Shaping a nanobody to a strand and a helix of an acetolactate synthase subunit

A site built from strand and helix poses a mixed chemical problem: backbone groups need hydrogen-bond partners at the proper angle, while the side chains around them need a complementary shape. The small subunit of acetolactate synthase 2 from a Gammaproteobacteria bacterium presented such a site to a nanobody. All effects on binding, like the structures themselves, were computed rather than measured.

Target sequence: MMHTFNIITLNQPAVVERLLRVVRHRSFAIHSLTVNAKDEQLTIELSVVGERPVEPLFNQIQKLYDVTNIGVTSSPPTSRIDS

Starting nanobody: EVQLVESGGGLVQPGGSLRLSCAASGRDVILPVMAWFRQAPGQEREFVAGITYFGGKTLYADSVRGRFTNSRDNSKNTLYLQMNSLRAEDTAVYYCAASLQLRRTGRRSPSTYDYWGQGTLVTVSS

The predicted pose of the binder on its target:
């Protein structure tokens, strides 16, 4: 199962590091990560793959001090990329 | 694109009960927060109740606490509002709203919601 998070955080040191630490702690594998800085915020698109329920990961990311917005979309993994 | 469709509005006597439903459709996404707002003629849209997808955590306006119960069925992607002990001041058009994002603050503000239904009229009159 693949889960794509759309996250907005304060632009603070180590925000991305803390986010990735949470993902590893919850035993999800990272599929992709995109981080864009806009003014005083980071806009993050994070895709992870794992068989564990997504709710604990969502909740732990939501509770990170720097995170102001979080959304998630879940889909079955695909074996090919459309081209 | 998410579409929200409200139902269950109508005319009811003071002290009566009514149950509103809001079906969400259009794409296969998690809606981390859904809410009910209401608007009486000549007034601004007022927050009524909100609920999260994960954990089902509810938030109520003080004016409806204890009388209204907000709930959702995640398997049907449907939001409910059970309204009991209705009063004349509850007369309004009730709107379902949803956000693609769970925000730390501002969940009571209409500006933080991405999708809106067309509304369903609730009239409480003797």
């Amino acid at each position: 199962m693949m889960h794509t998070f759309n996250i907005i955080t304060l632009n603070q040191p180590a925000v991305v590091e803390r986010l990735l630490r949470v993902v590893r702690h919850r035993s999800f594998a990272i599929h992709s990560l995109t981080v864009n800085a806009k003014d005083e915020q980071l806009t993050i698109e994070l895709s992870v793959v794992g068989e564990r329920p997504v709710e604990p990961l969502f909740n732990q990311i939501q509770k990170l001090y720097d995170v102001t917005n979080i959304g998630v979309t879940s889909s079955p993994p695909t074996s090919r990329i459309d081209s | 694109e998410v579409q929200l469709v409200e139902s269950g509005g109508g005319l009811v006597q003071p002290g009566g009960s009514l149950r509103l439903s809001c079906a969400a459709s259009g794409r296969d996404v998690i809606l981390p927060v859904m809410a009910w707002f209401r608007q009486a003629p000549g007034q601004e849209r007022e927050f009524v109740a909100g609920i999260t997808y994960f954990g089902g955590k509810t938030l109520y306006a003080d004016s409806v606490r204890g009388r209204f119960t907000n709930s959702r069925d995640n398997s049907k992607n449907t939001l409910y509002l059970q309204m009991n002990s209705l009063r004349a001041e509850d007369t309004a058009v009730y709107y379902c709203a949803a956000s693609l994002q769970l925000r730390r603050t501002g969940r009571r503000s209409p500006s933080t919601y991405d999708y809106w239904g067309q509304g369903t009229l609730v009239t409480v009159s003797s």

Residues were numbered sequentially along each chain, without an antibody scheme. The target offered a strand from Thr68 to Thr73, further strand residues at Asn6 and Ile8, and a helix carrying Val54, Glu55, Phe58 and Gln62, followed by a loop. The nanobody met these with Ile30 and Pro32 in CDR1, Phe54 and Gly55 in CDR2, and Gln101, Leu102 and Arg104 in CDR3. Each candidate was made from the running best and compared with it.

In terms of predicted binding, Gln101 to Leu was an improvement over the starting design. Glutamine had hydrogen-bonded to the target's Asn69, whereas leucine lay against Asn6, Asn69 and Ile70. Covering this strand surface was apparently worth more than the polar link. The leucine was kept.

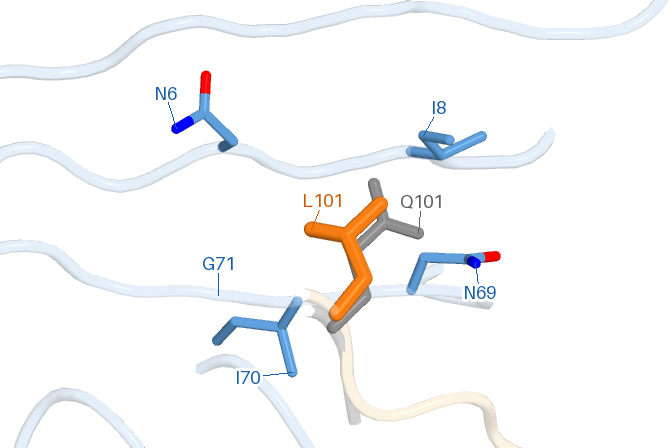
Gln101 to Leu beside the target's Asn6, Asn69 and Ile70, with the old side chain gray, the new one orange and target residues blue. Dashes in these pictures mark polar contacts in a single prediction; the text counts only contacts that most of the models share.

The next change was Arg103 to Pro, in CDR3, and the computed outcome was an improvement. Both residues only grazed the target's Thr68 and Asn69, although the binder's Phe54 now reached the target's Val72. Proline restricts the backbone and may have steadied the loop between Leu102 and Arg104, both of which bonded to the target's strand. It was carried forward.

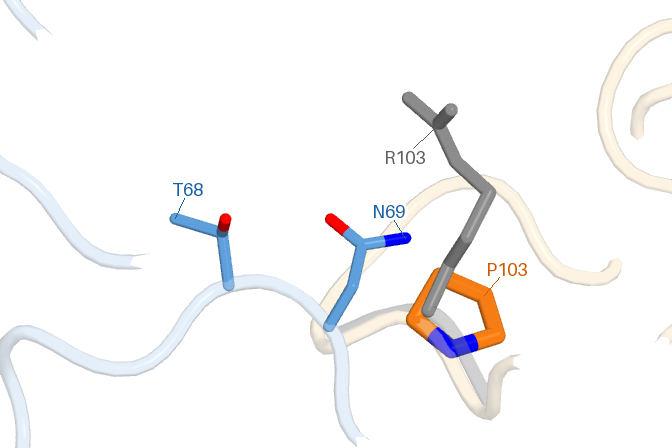
Arg103 to Pro near the target's Thr68 and Asn69.

With Ile30 to Tyr, predicted binding moved downward. Isoleucine had lightly touched the target's Val72 and Ser74, and tyrosine pressed against both, as well as Val54. The added contact did not explain the decline, and Ile30 stayed.

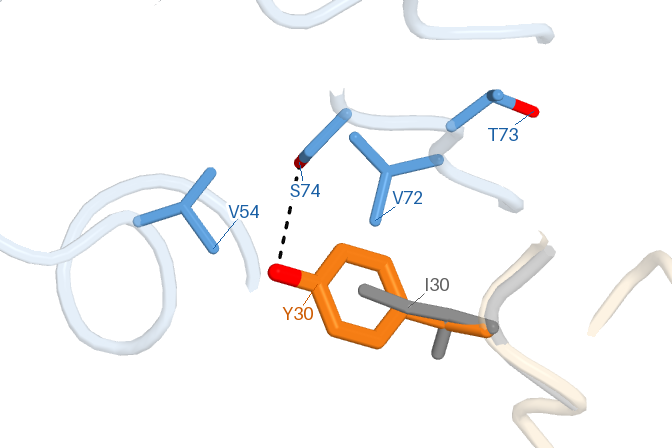
Ile30 to Tyr among the target's Val54, Val72 and Ser74.

Together, Pro32 to Trp, Leu101 to Tyr, Leu102 to Asn and Arg104 to Trp gave a binder expected to be far less potent. No reliable docked arrangement emerged. The set introduced large rings and removed an arginine that had bonded to the backbone of the target's Leu64 and Val67, but no single change could be blamed.

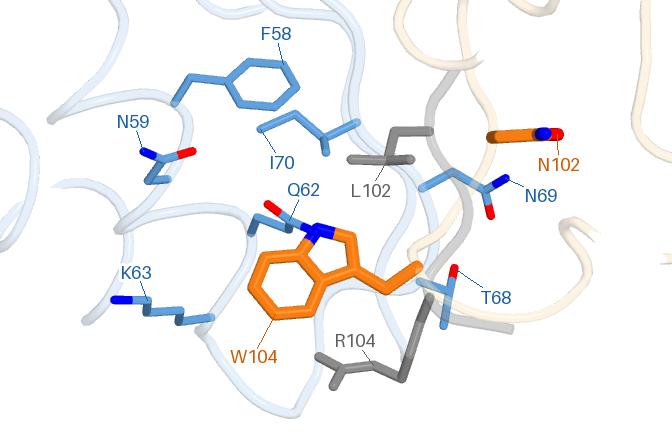
Arg104 to Trp and Leu102 to Asn, laid onto the earlier design's pose near the target's Phe58, Gln62 and Thr68.

Pro32 to Gln with Leu102 to Glu was a predicted gain over the running best. Where proline had barely reached the target, glutamine rested on Phe58 and Gly71 and hydrogen-bonded to the backbone of Val72. Glu102 traded leucine's packing on the target's Phe58 and Gln62 for a hydrogen bond to Gln62, while retaining the backbone pairing with Ile70. Both changes were kept, though this candidate could not divide the credit.

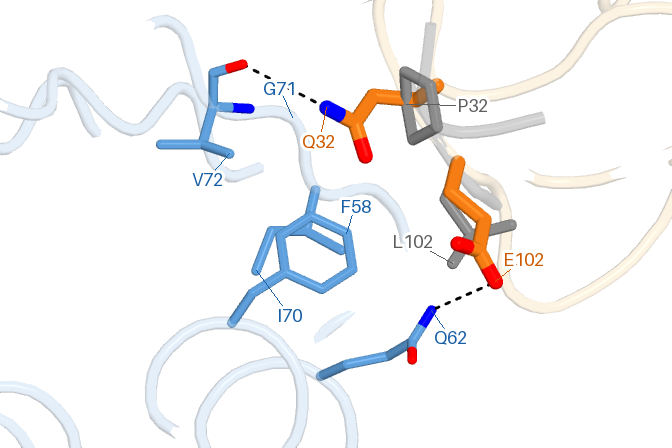
Leu102 to Glu and Pro32 to Gln beside the target's Phe58, Gln62 and Val72.

Asp28 to Gln, Leu100 to Val, Pro103 to Ala and Arg104 to His were then applied together, and modelled binding declined. Contacts at positions 28, 100 and 103 stayed marginal or absent. Histidine preserved the pairing with the target's Thr68 but lost arginine's hydrogen bonds to the backbone of Gln62, Leu64 and Val67. Its shorter reach was a plausible cause, though the loss of proline may also have counted.

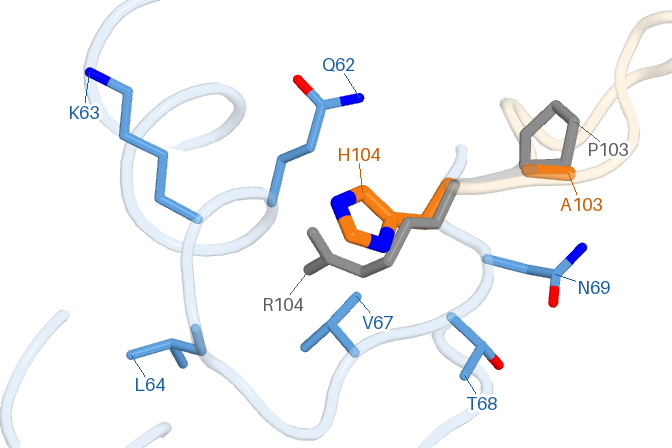
Arg104 to His and Pro103 to Ala near the target's Gln62, Leu64, Val67 and Thr68.

For Ser109 to Leu, predicted binding moved in neither direction. This CDR3 position made no lasting contact with the target in either form, and serine was retained.

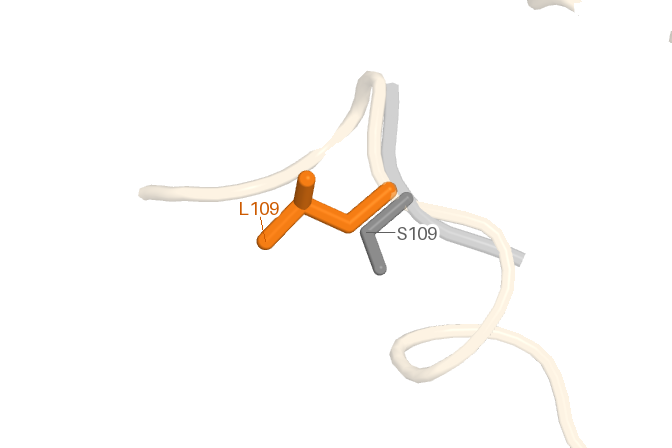
Ser109 to Leu, with no target residue close enough to be drawn.

Asp28 to His, Val29 to Arg, Ile30 to Thr and Leu100 to Asn yielded a binder expected to be more potent. His28 now brushed the target's Thr73, and Arg29 hydrogen-bonded to Asn6. Thr30 replaced packing on the target's Val72 with a hydrogen bond to its backbone, and its own backbone bonded to Thr73. Asn100 remained peripheral, while Leu101 extended its contact to the target's Ile8. Polar side chains seemed to suit this end of the strand, though none was tested alone. The whole set was carried forward.

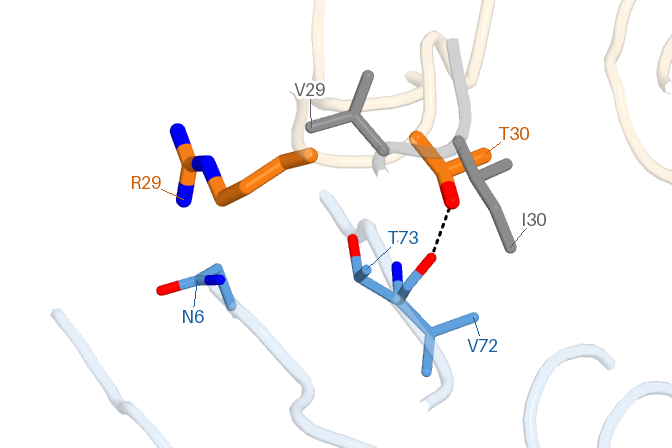
Ile30 to Thr and Val29 to Arg beside the target's Asn6, Val72 and Thr73.

Gln32 to Trp with Leu101 to His was a large step backward in predicted binding. Both original residues had fitted against the target's strands, and without them the complex could not be modelled with confidence.

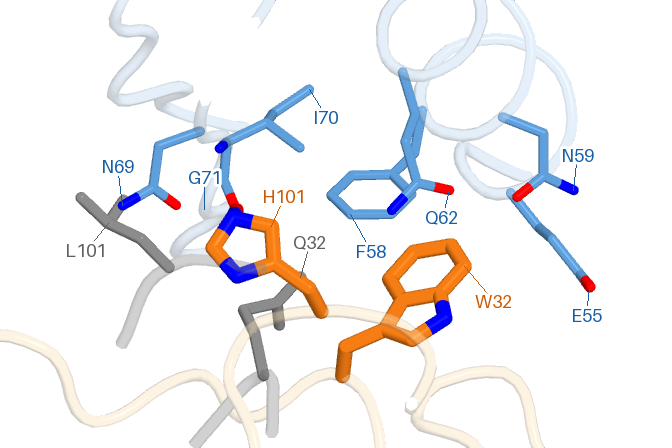
Gln32 to Trp and Leu101 to His near the target's Phe58, Asn69 and Ile70.

Leu101 to His was then made alone, and the computed outcome was a steep decline. Histidine still lay on the target's Asn6, Asn69 and Ile70 but missed Ile8, and the bonds from the binder's Arg29 and Thr30 to Asn6 and Thr73 disappeared. A flat, polar ring appeared to be a poor substitute for leucine. Because this candidate still docked, Trp32 had probably contributed to the previous loss of a defined pose.

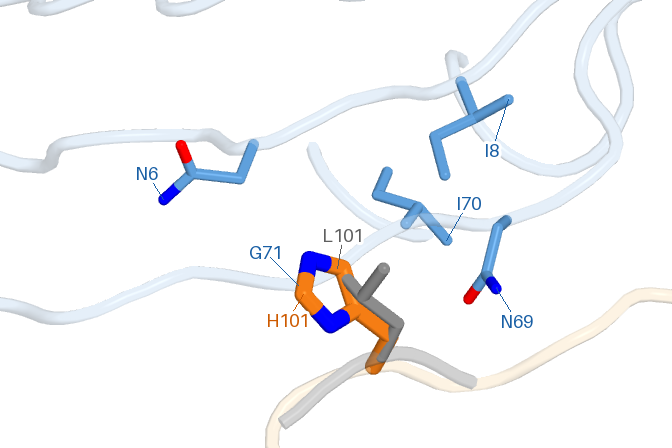
Leu101 to His against the target's Asn6, Ile8, Asn69 and Ile70.

Under Pro103 to Lys, the predicted direction was downward. Lysine made fuller contact with the target's Asn69, but the binder's Leu101 slipped off Ile8. As with the original arginine, a flexible residue fared worse than proline, suggesting that this position served mainly to shape the loop.

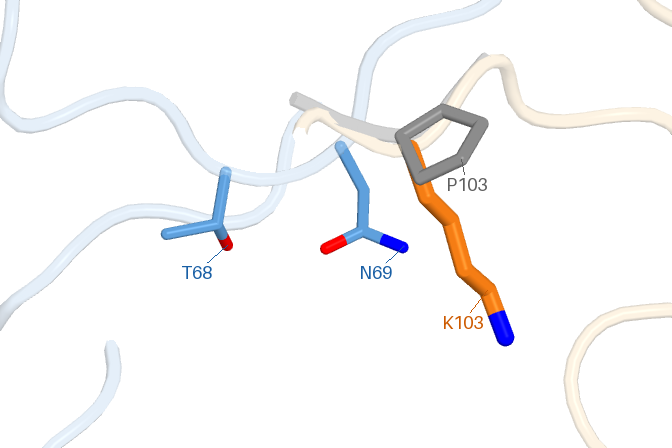
Pro103 to Lys near the target's Thr68 and Asn69.

Combining Glu102 to Leu with Pro103 to Lys was predicted to leave the binder far less potent. Leucine returned to the target's Phe58 and gave up the hydrogen bond to Gln62, lysine made only glancing contact, and Ile8 was again uncovered. The fall exceeded that for lysine alone, which implied that glutamate had value of its own.

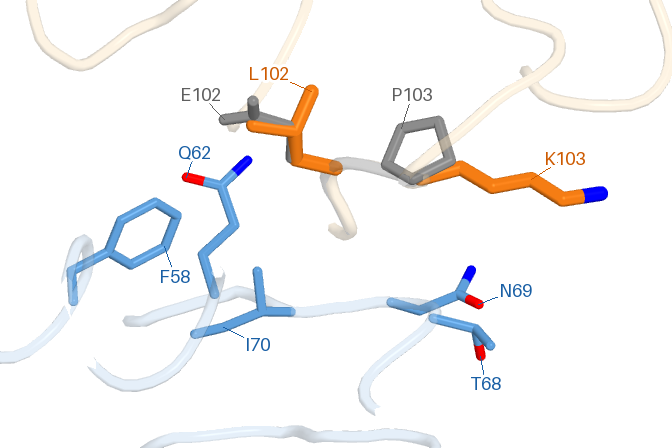
Glu102 to Leu and Pro103 to Lys near the target's Phe58, Gln62 and Asn69.

In terms of modelled binding, Leu101 to Ile was a step backward. The isomer retained the target's Asn6, Asn69 and Ile70 but not Ile8. The binder's Arg29 also lost its bond to Asn6, although Gly55 gained one to the target's Glu55. Isoleucine branches nearer the backbone, so shape seemed to matter here as well as hydrophobicity.

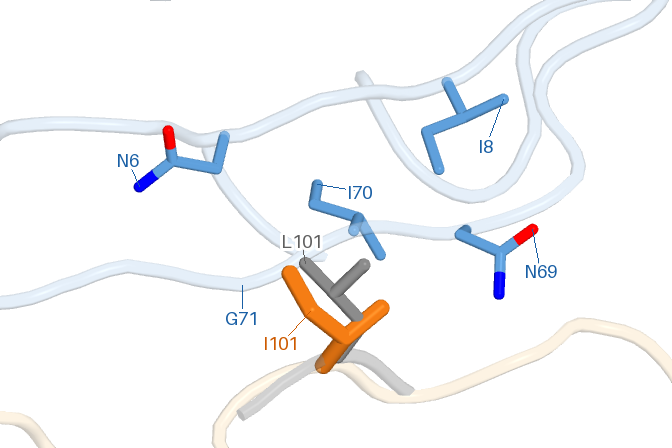
Leu101 to Ile against the target's Asn6, Ile8 and Ile70.

In CDR2, Phe54 was changed to Asn, and predicted binding declined. The ring had spanned the target's Val54, Glu55, Phe58 and Val72, bridging helix and strand. Asparagine retained only Phe58 and added a hydrogen bond to Asn59, which apparently could not repay the lost nonpolar cover.

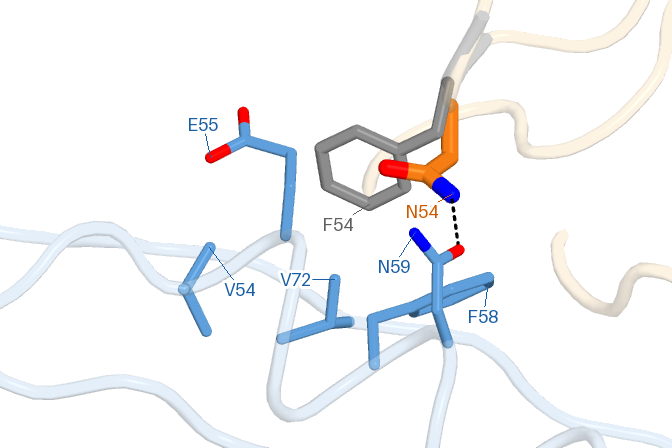
The binder's Phe54 to Asn among the target's Val54, Phe58, Asn59 and Val72.

With Arg29 to Ser, Lys57 to His, Leu101 to Phe and Glu102 to Lys, computed binding went sharply downward. Ser29 bonded to the target's Thr73 instead of Asn6, His57 lost a faint contact with Gln62, and Phe101 missed Ile8. Lys102 still bonded to the target's Gln62 and added packing on the helix, though with reversed charge. The causes could not be separated.

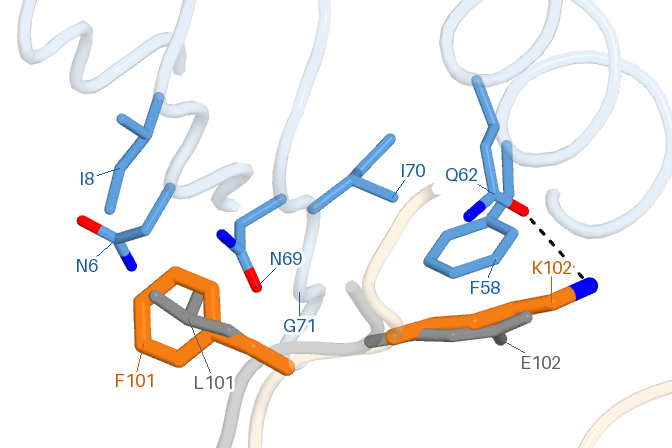
Leu101 to Phe and Glu102 to Lys near the target's Ile8, Phe58, Gln62 and Ile70.

Gln32 to Ala was expected to make the binder less potent. The methyl group merely grazed the target's Ile70, forfeiting the packing on Phe58 and Gly71 and the bond to Val72, and the binder's Arg29 released Asn6. Glutamine's length and amide tip thus appeared useful in their own right.

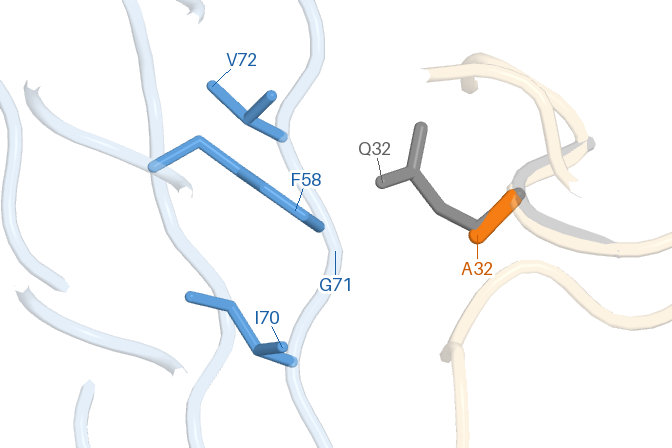
Gln32 to Ala beside the target's Phe58, Gly71 and Val72.

Gly55 to Thr with Leu101 to Asp fell far behind the running best in predicted binding. No dependable pose was found. Placing a charge against the target's Ile8 and Ile70 would probably be costly, but threonine might also have disturbed CDR2 near the target's Glu55.

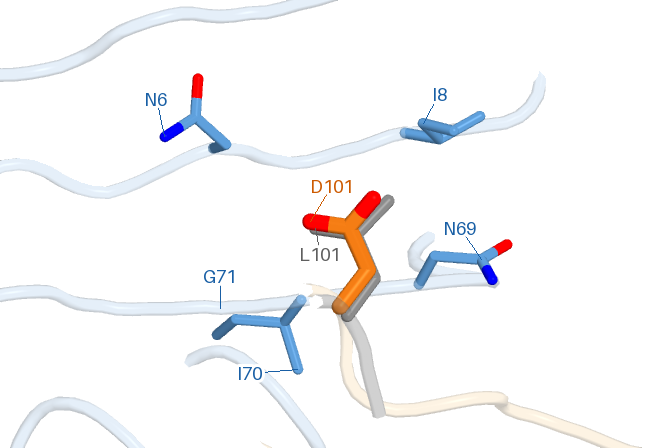
Leu101 to Asp, laid onto the earlier design's pose near the target's Asn6, Ile8 and Ile70.

Glu102 was changed to Ser, and the predicted outcome was a decline. Serine kept both the hydrogen bond to the target's Gln62 and the backbone pairing with Ile70, so the contacts did not account for the loss. Glutamate's charge or length may have mattered.

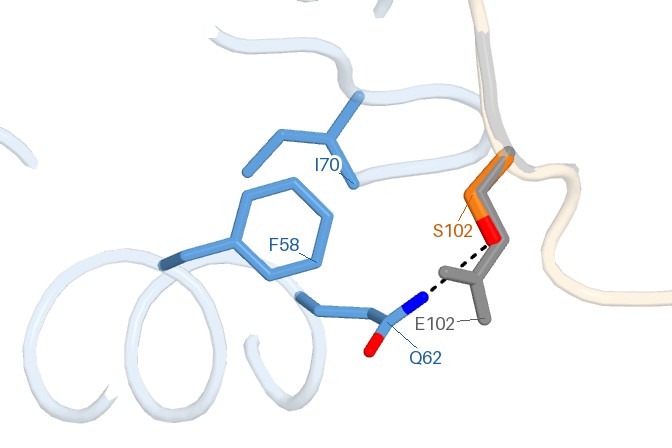
Glu102 to Ser near the target's Phe58, Gln62 and Ile70.

The best design overall carried His28, Arg29, Thr30, Gln32, Asn100, Leu101, Glu102 and Pro103. It was predicted to bind far better than the starting nanobody, with a confidently modelled interface.

Final nanobody: EVQLVESGGGLVQPGGSLRLSCAASGRHRTLQVMAWFRQAPGQEREFVAGITYFGGKTLYADSVRGRFTNSRDNSKNTLYLQMNSLRAEDTAVYYCAASNLEPRTGRRSPSTYDYWGQGTLVTVSS

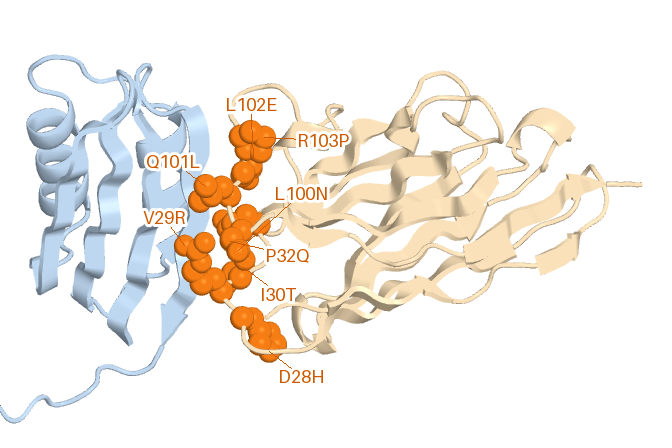
The whole final complex, with the target pale blue, the binder pale orange and side chains that differ from the start as orange spheres.

The predictions favored a binder that paired its backbone with the target's strand at Thr68 and Ile70 through positions 104 and 102, with proline between them. They favored leucine at 101 over the target's Ile8 and Ile70, an aromatic ring at 54 across helix and strand, glutamine at 32 reaching the backbone of Val72, and glutamate at 102 facing Gln62. On evidence from grouped changes only, they also favored arginine at 104 for the target's helix end and loop, and arginine at 29 and threonine at 30 for its Asn6, Val72 and Thr73. They disfavored polar, aromatic or beta-branched replacements at 101, alanine or tryptophan at 32, tyrosine at 30, asparagine at 54, serine or leucine at 102, and long, flexible residues at 103.